# Antibody substitutions at a bacterial copper chaperone surface

This site on a bacterial copper chaperone posed a mixed chemical problem. Its glycine-containing loops offered few side chains to grip, while the neighboring helix and strand set acidic groups beside hydrophobic ones. An antibody Fv had to cover that surface while compensating polar groups for the water they lost.

Target sequence: MTITLTVNGMNCGHCTQTITKAIMAIDAKATVETDIPSKTVKVSTEVDREKISAAVVDAGYDVLSIV

Starting Fv: VH: EVQLVQSGAEVKKPGSSVKVSCKASGGTLSKSVFSWVRQAPGQGLEWMGGIDLISGTTNYAQKFQGRVTITADESTSTAYMELSSLRSEDTAVYYCARRRSEHSYLIKSWGQGTLVTVSS VL: NFMLTQPHSVSESPGKTVTISCTRSSGNIGDNAVYWYQQRPGSAPTTVIYRVNIRASGVPDRFSGSIDSSSNSASLTISGLKTEDEADYYCQSNDDITKVIVFGGGTKLTVL

All structures and outcomes here were computed, not measured. Numbering is sequential along each chain. Antibody residues are marked heavy or light, and all others belong to the target. Each design was compared with its parent, the best design up to that point.

## 1. Heavy 100 and 104, light 50 and 53

Heavy Arg100 to Asn, heavy Ser104 to Arg, light Tyr50 to Phe and light Asn53 to Tyr were together predicted to impair binding. In the parent, heavy Arg100 lay against target Gly60, and heavy Ser104 hydrogen-bonded to Asp62. The variant could not be placed reliably, leaving the cause unresolved.

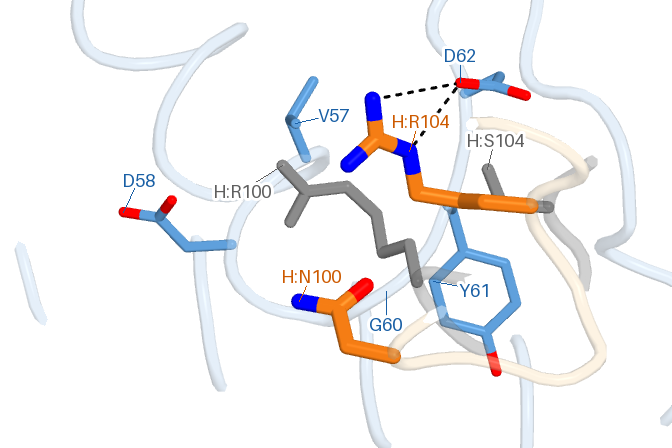
Heavy Ser104 to Arg and Arg100 to Asn near Gly60 and Asp62, with old side chains gray, new ones orange and target residues blue. Here and below, any dashes link polar atoms that lie close in one sampled model; a bond that most other predictions lack is treated as absent in the text.

## 2. Heavy 101

Heavy Ser101 to Thr was predicted to improve binding and was carried forward. This CDR-H3 residue kept its packing and hydrogen bond with the Gly60 backbone, while light Ile54 gained contact with Ser53 and Ala54. Threonine retains the hydroxyl, and its branching may have steadied the loop.

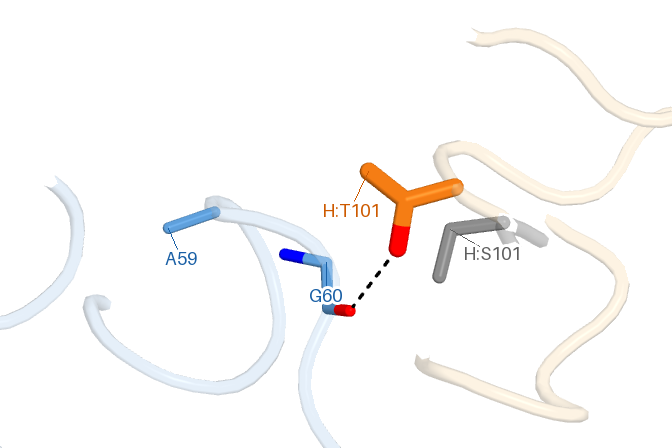
Heavy Ser101 to Thr beside Ala59 and Gly60.

## 3. Heavy 108, light 32, 55 and 94

Combining heavy Lys108 to Arg with light Asn32 to Tyr, light Arg55 to Lys and light Asn94 to Ser was computed to be unfavorable. Heavy 108 kept its salt bridge to Asp58, and light Ile54 traded Ala54 for Val63. These small shifts did not explain the result.

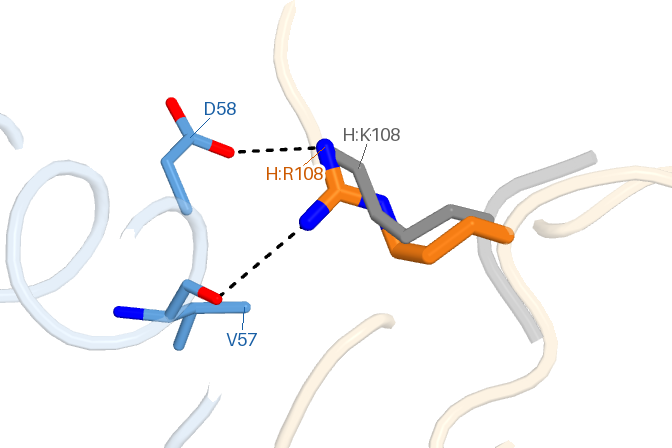
Heavy Lys108 to Arg beside Val57 and Asp58.

## 4. Heavy 105, light 51

Heavy Tyr105 to Asn with light Arg51 to His was predicted to destabilize the complex greatly. Previously, heavy Tyr105 bonded through its backbone to Asp62, and light Arg51 reached the Leu64 backbone. No dependable arrangement emerged, and either shorter side chain could have been responsible.

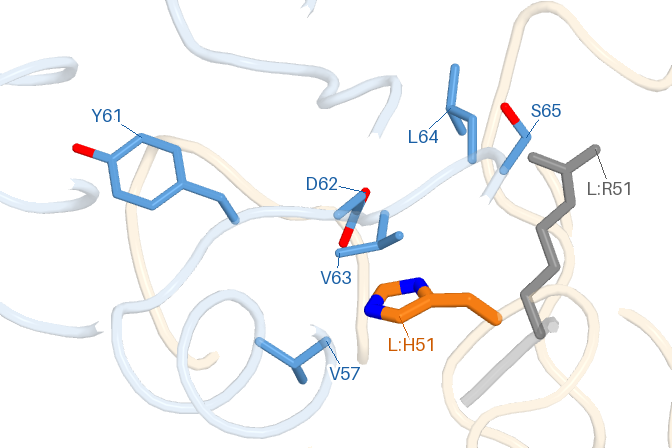
Light Arg51 to His near Val63 and Leu64.

## 5. Heavy 108, light 96

Heavy Lys108 to Arg with light Asp96 to Asn was predicted to boost binding, giving a new parent. The Asp58 salt bridge persisted, and light Asn96 in CDR-L3 now grazed Asn8. Removing a negative charge may have suited this acidic site, although neither substitution was tested alone.

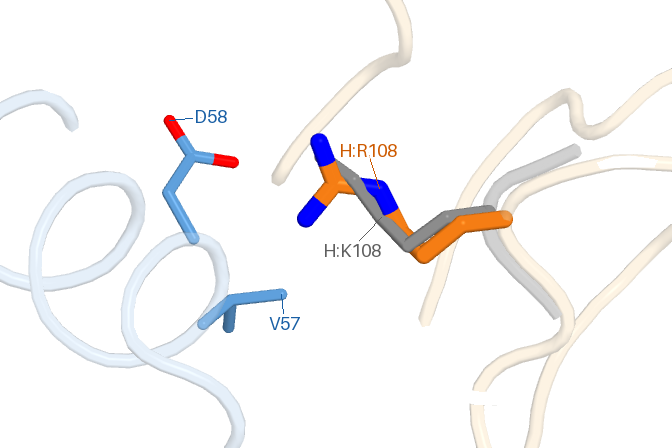
Heavy Lys108 to Arg with Val57 and Asp58.

## 6. Heavy 104, light 35, 52 and 54

Heavy Ser104 to His, light Tyr35 to Lys, light Val52 to Ile and light Ile54 to Met were predicted to be very harmful together. They replaced hydrogen-bond partners of Asp62 (heavy Ser104 and light Tyr35) along with CDR-L2 residues resting on the target's strand and helix. The resulting binding geometry was uncertain.

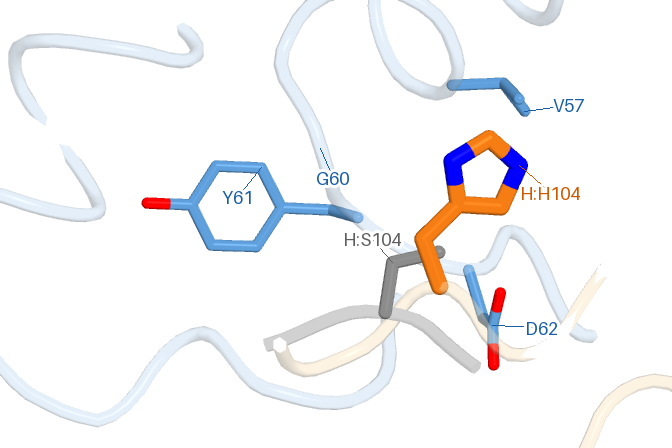
Heavy Ser104 to His near Tyr61 and Asp62.

## 7. Heavy 100, light 54

Heavy Arg100 to Lys with light Ile54 to Leu was computed to be favorable, and both were kept. The lysine preserved a hydrogen bond to the Asp58 backbone, while the leucine shifted packing from Ser53 and Ala54 to the more hydrophobic Ala54 and Val57. Heavy Arg108 gained a bond to the Val57 backbone, perhaps helping offset the lost salt bridge between light Arg55 and Glu50.

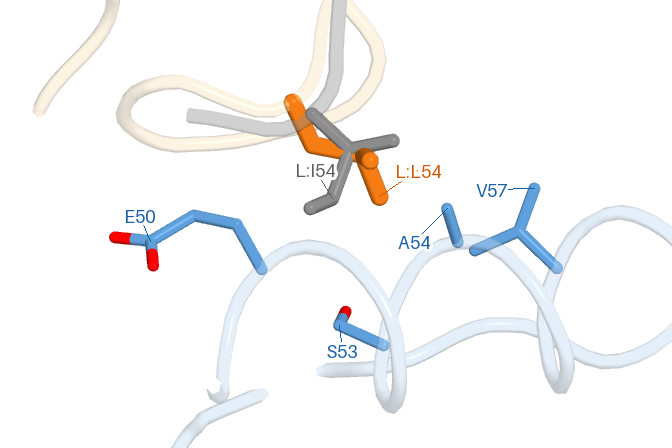
Light Ile54 to Leu near Ser53, Ala54 and Val57.

## 8. Heavy 103

Heavy His103 to Leu was predicted to diminish binding sharply. Leucine still touched Gly9 and Tyr61 but lost the Cys15 contact and the hydrogen bond to the Gly9 backbone, which a hydrocarbon side chain cannot make. Recovery of the Glu50 salt bridge did not compensate.

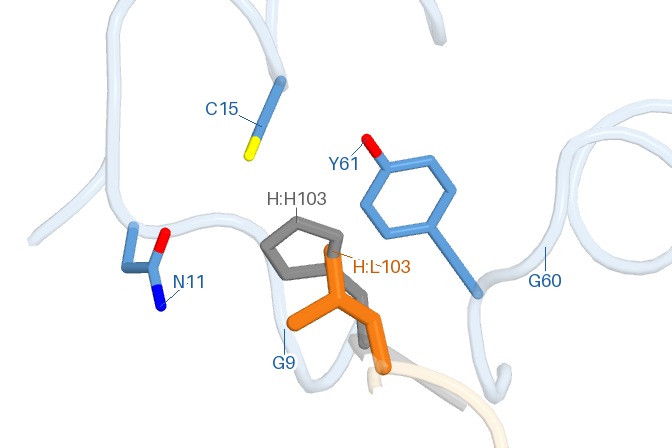
Heavy His103 to Leu among Gly9, Cys15 and Tyr61.

## 9. Light 31, 51, 54 and 96

Light Asp31 to Asn, light Arg51 to Met, light Leu54 to Tyr and light Asn96 to Gly were predicted to be helpful and entered the parent together. Light 31 kept its backbone bond to Asn8, while light 96 lost its faint contact there. The methionine stayed against Leu64 without arginine's hydrogen bond, and the tyrosine left Ala54 and Val57 to skim Glu50. Light Arg55 regained its Glu50 salt bridge, a possible contributor to a gain that the other contacts explained poorly.

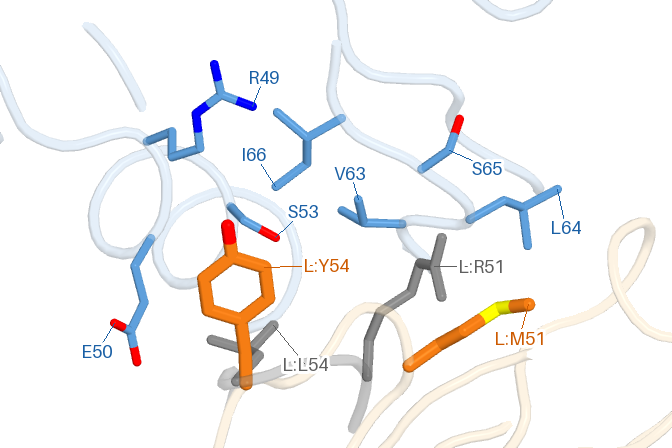
Light Leu54 to Tyr and Arg51 to Met near Glu50 and Leu64.

## 10. Heavy 103, light 30

Heavy His103 to Thr with light Gly30 to Phe was predicted to impair binding severely. Threonine bonded to the backbone of Gly60 instead of Gly9 and missed Cys15, while heavy Ser104 lost its backbone bond to Gly60. Light 30 only brushed Leu64 either way, so losing histidine was the likelier cause.

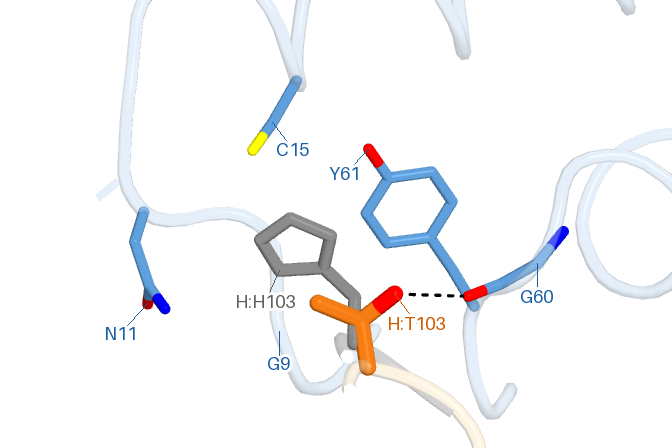
Heavy His103 to Thr near Gly9, Cys15 and Gly60.

## 11. Heavy 31, light 54

Heavy Lys31 to Asp with light Tyr54 to Leu was predicted to be harmless but no better, so the parent stayed. CDR-H1 lost its hydrogen bond to His14, while leucine settled against Ser53, Ala54 and Val57. The effects may have cancelled, or both may have been small.

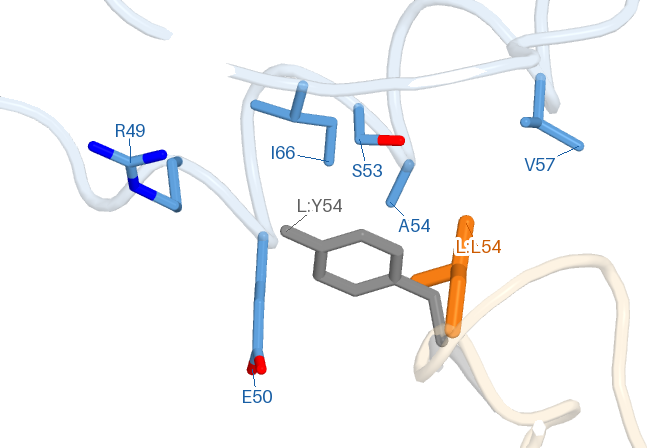
Light Tyr54 to Leu beside Ser53, Ala54 and Val57.

## 12. Light 32 and 54

Light Asn32 to Asp with light Tyr54 to Trp was computed to be highly unfavorable. Tryptophan reached Ala54 and Val57, and light 32 remained peripheral, but heavy Ser104 lost its hold on Gly60 and heavy Arg108 its Asp58 salt bridge. Added bulk or charge may have displaced CDR-H3.

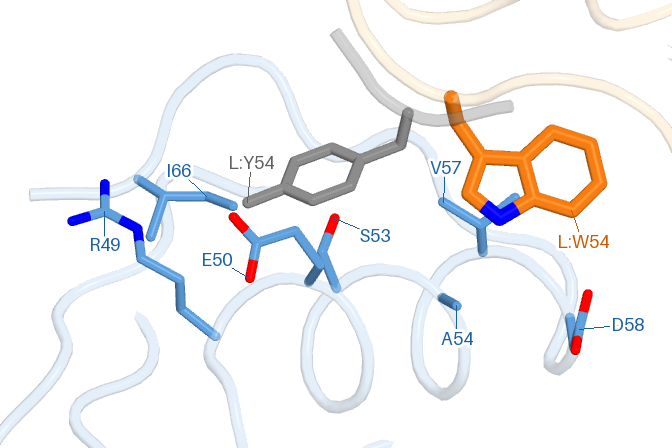
Light Tyr54 to Trp near Ala54, Val57 and Asp58.

## 13. Heavy 108, light 54

Heavy Arg108 to Glu with light Tyr54 to Thr was predicted to destabilize the complex strongly. Threonine gained a hydrogen bond to Ser53 and contact with Ala54, but heavy 108 lost both Asp58 and the Val57 backbone. Glutamate cannot donate arginine's hydrogen bonds and was probably repelled by Asp58.

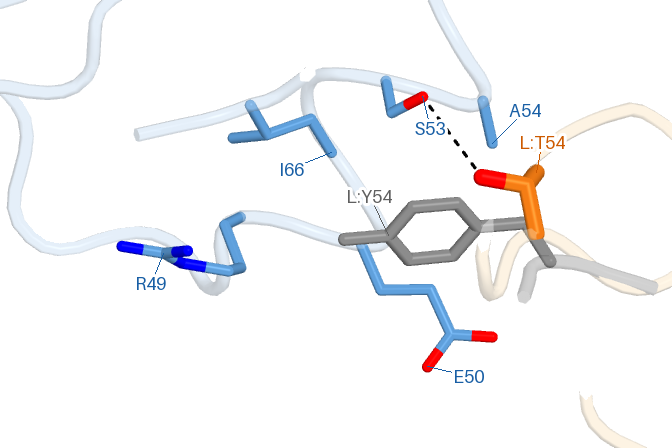
Light Tyr54 to Thr beside Ser53 and Ala54.

## 14. Heavy 31, light 50, 54 and 94

Heavy Lys31 to Ile, light Tyr50 to Ala, light Tyr54 to Thr and light Asn94 to Phe were predicted to diminish binding greatly. The His14 bond vanished, and framework position light 50 retained little contact with Val57. Although light Thr54 and light Met51 gained contacts, heavy Ser104 and heavy Tyr105 lost their backbone bonds to Gly60 and Asp62, suggesting that CDR-H3 had slipped.

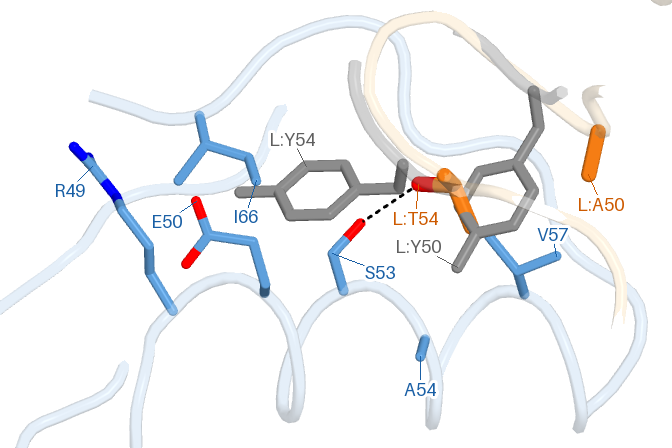
Light Tyr54 to Thr and Tyr50 to Ala near Ser53 and Val57.

## 15. Heavy 104, light 51

Heavy Ser104 to Arg with light Met51 to Leu was predicted to be very harmful. The serine had nestled against Gly60 and Tyr61 while bonding to Asp62, and the methionine had rested on Leu64. No convincing complex was modelled. Arginine's size probably outweighed any attraction to Asp62.

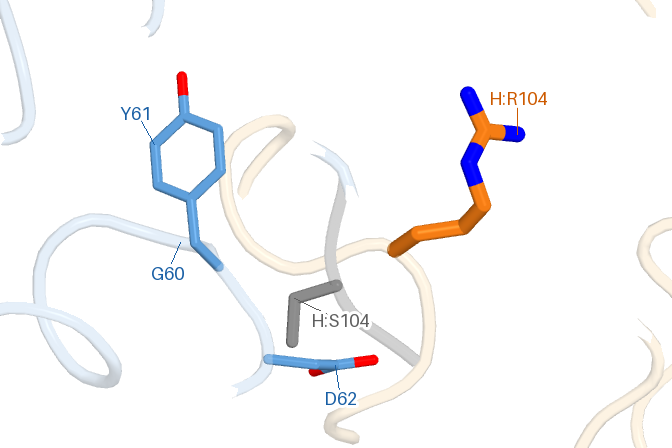
Heavy Ser104 to Arg, overlaid on the parent's pose, beside Gly60, Tyr61 and Asp62.

## 16. Heavy 31 and 101

Heavy Lys31 to Arg with heavy Thr101 to Tyr was computed to be strongly unfavorable. Arginine lost the His14 bond, and tyrosine spread across Asp58 to Gly60, bonding to the backbone of Asp58 instead of Gly60. Heavy Lys100 lost its own Asp58 bond and heavy Ser104 its packing, suggesting that the ring crowded its neighbors.

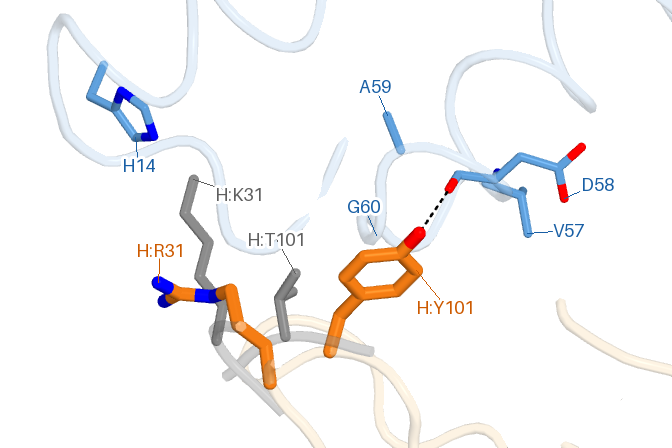
Heavy Thr101 to Tyr and Lys31 to Arg near His14, Asp58 and Gly60.

## What the predictions favored

Design 9 was best overall and was predicted to bind far better than the start. It carried heavy Lys100, Thr101 and Arg108, and light Asn31, Met51, Tyr54 and Gly96.

Final Fv: VH: EVQLVQSGAEVKKPGSSVKVSCKASGGTLSKSVFSWVRQAPGQGLEWMGGIDLISGTTNYAQKFQGRVTITADESTSTAYMELSSLRSEDTAVYYCARRKTEHSYLIRSWGQGTLVTVSS VL: NFMLTQPHSVSESPGKTVTISCTRSSGNIGNNAVYWYQQRPGSAPTTVIYMVNYRASGVPDRFSGSIDSSSNSASLTISGLKTEDEADYYCQSNDGITKVIVFGGGTKLTVL

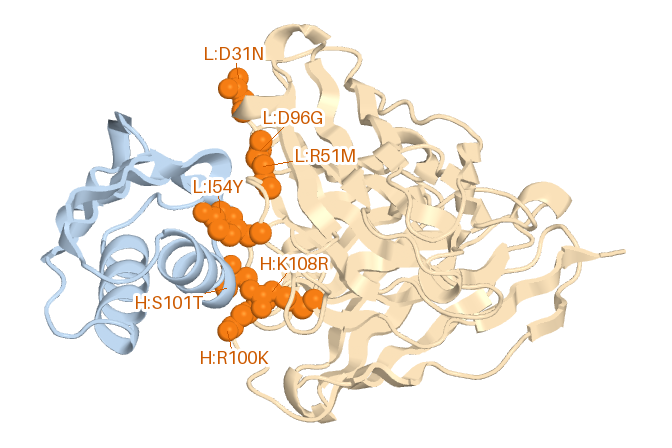
The final complex, with the target pale blue, the antibody pale orange and side chains that differ from the start as orange spheres.

CDR-H3 carried the core of the modelled interface. The predictions favored histidine at heavy 103 for Gly9 and Cys15, small hydroxyl side chains at heavy 101 and 104 for Gly60 and Asp62, and positive residues at heavy 100 and 108 around Asp58. Only heavy 101 and 103 were tested in isolation.

The light chain supported this core, with light Tyr35 on Asp62, light Tyr50 on Val57, light Met51 on Leu64 and light Arg55 paired with Glu50. Light 54 accommodated leucine or tyrosine. The predictions argued against bulk at heavy 101 or 104, an acid at heavy 108, and extra peripheral contact gained at the expense of CDR-H3 hydrogen bonds.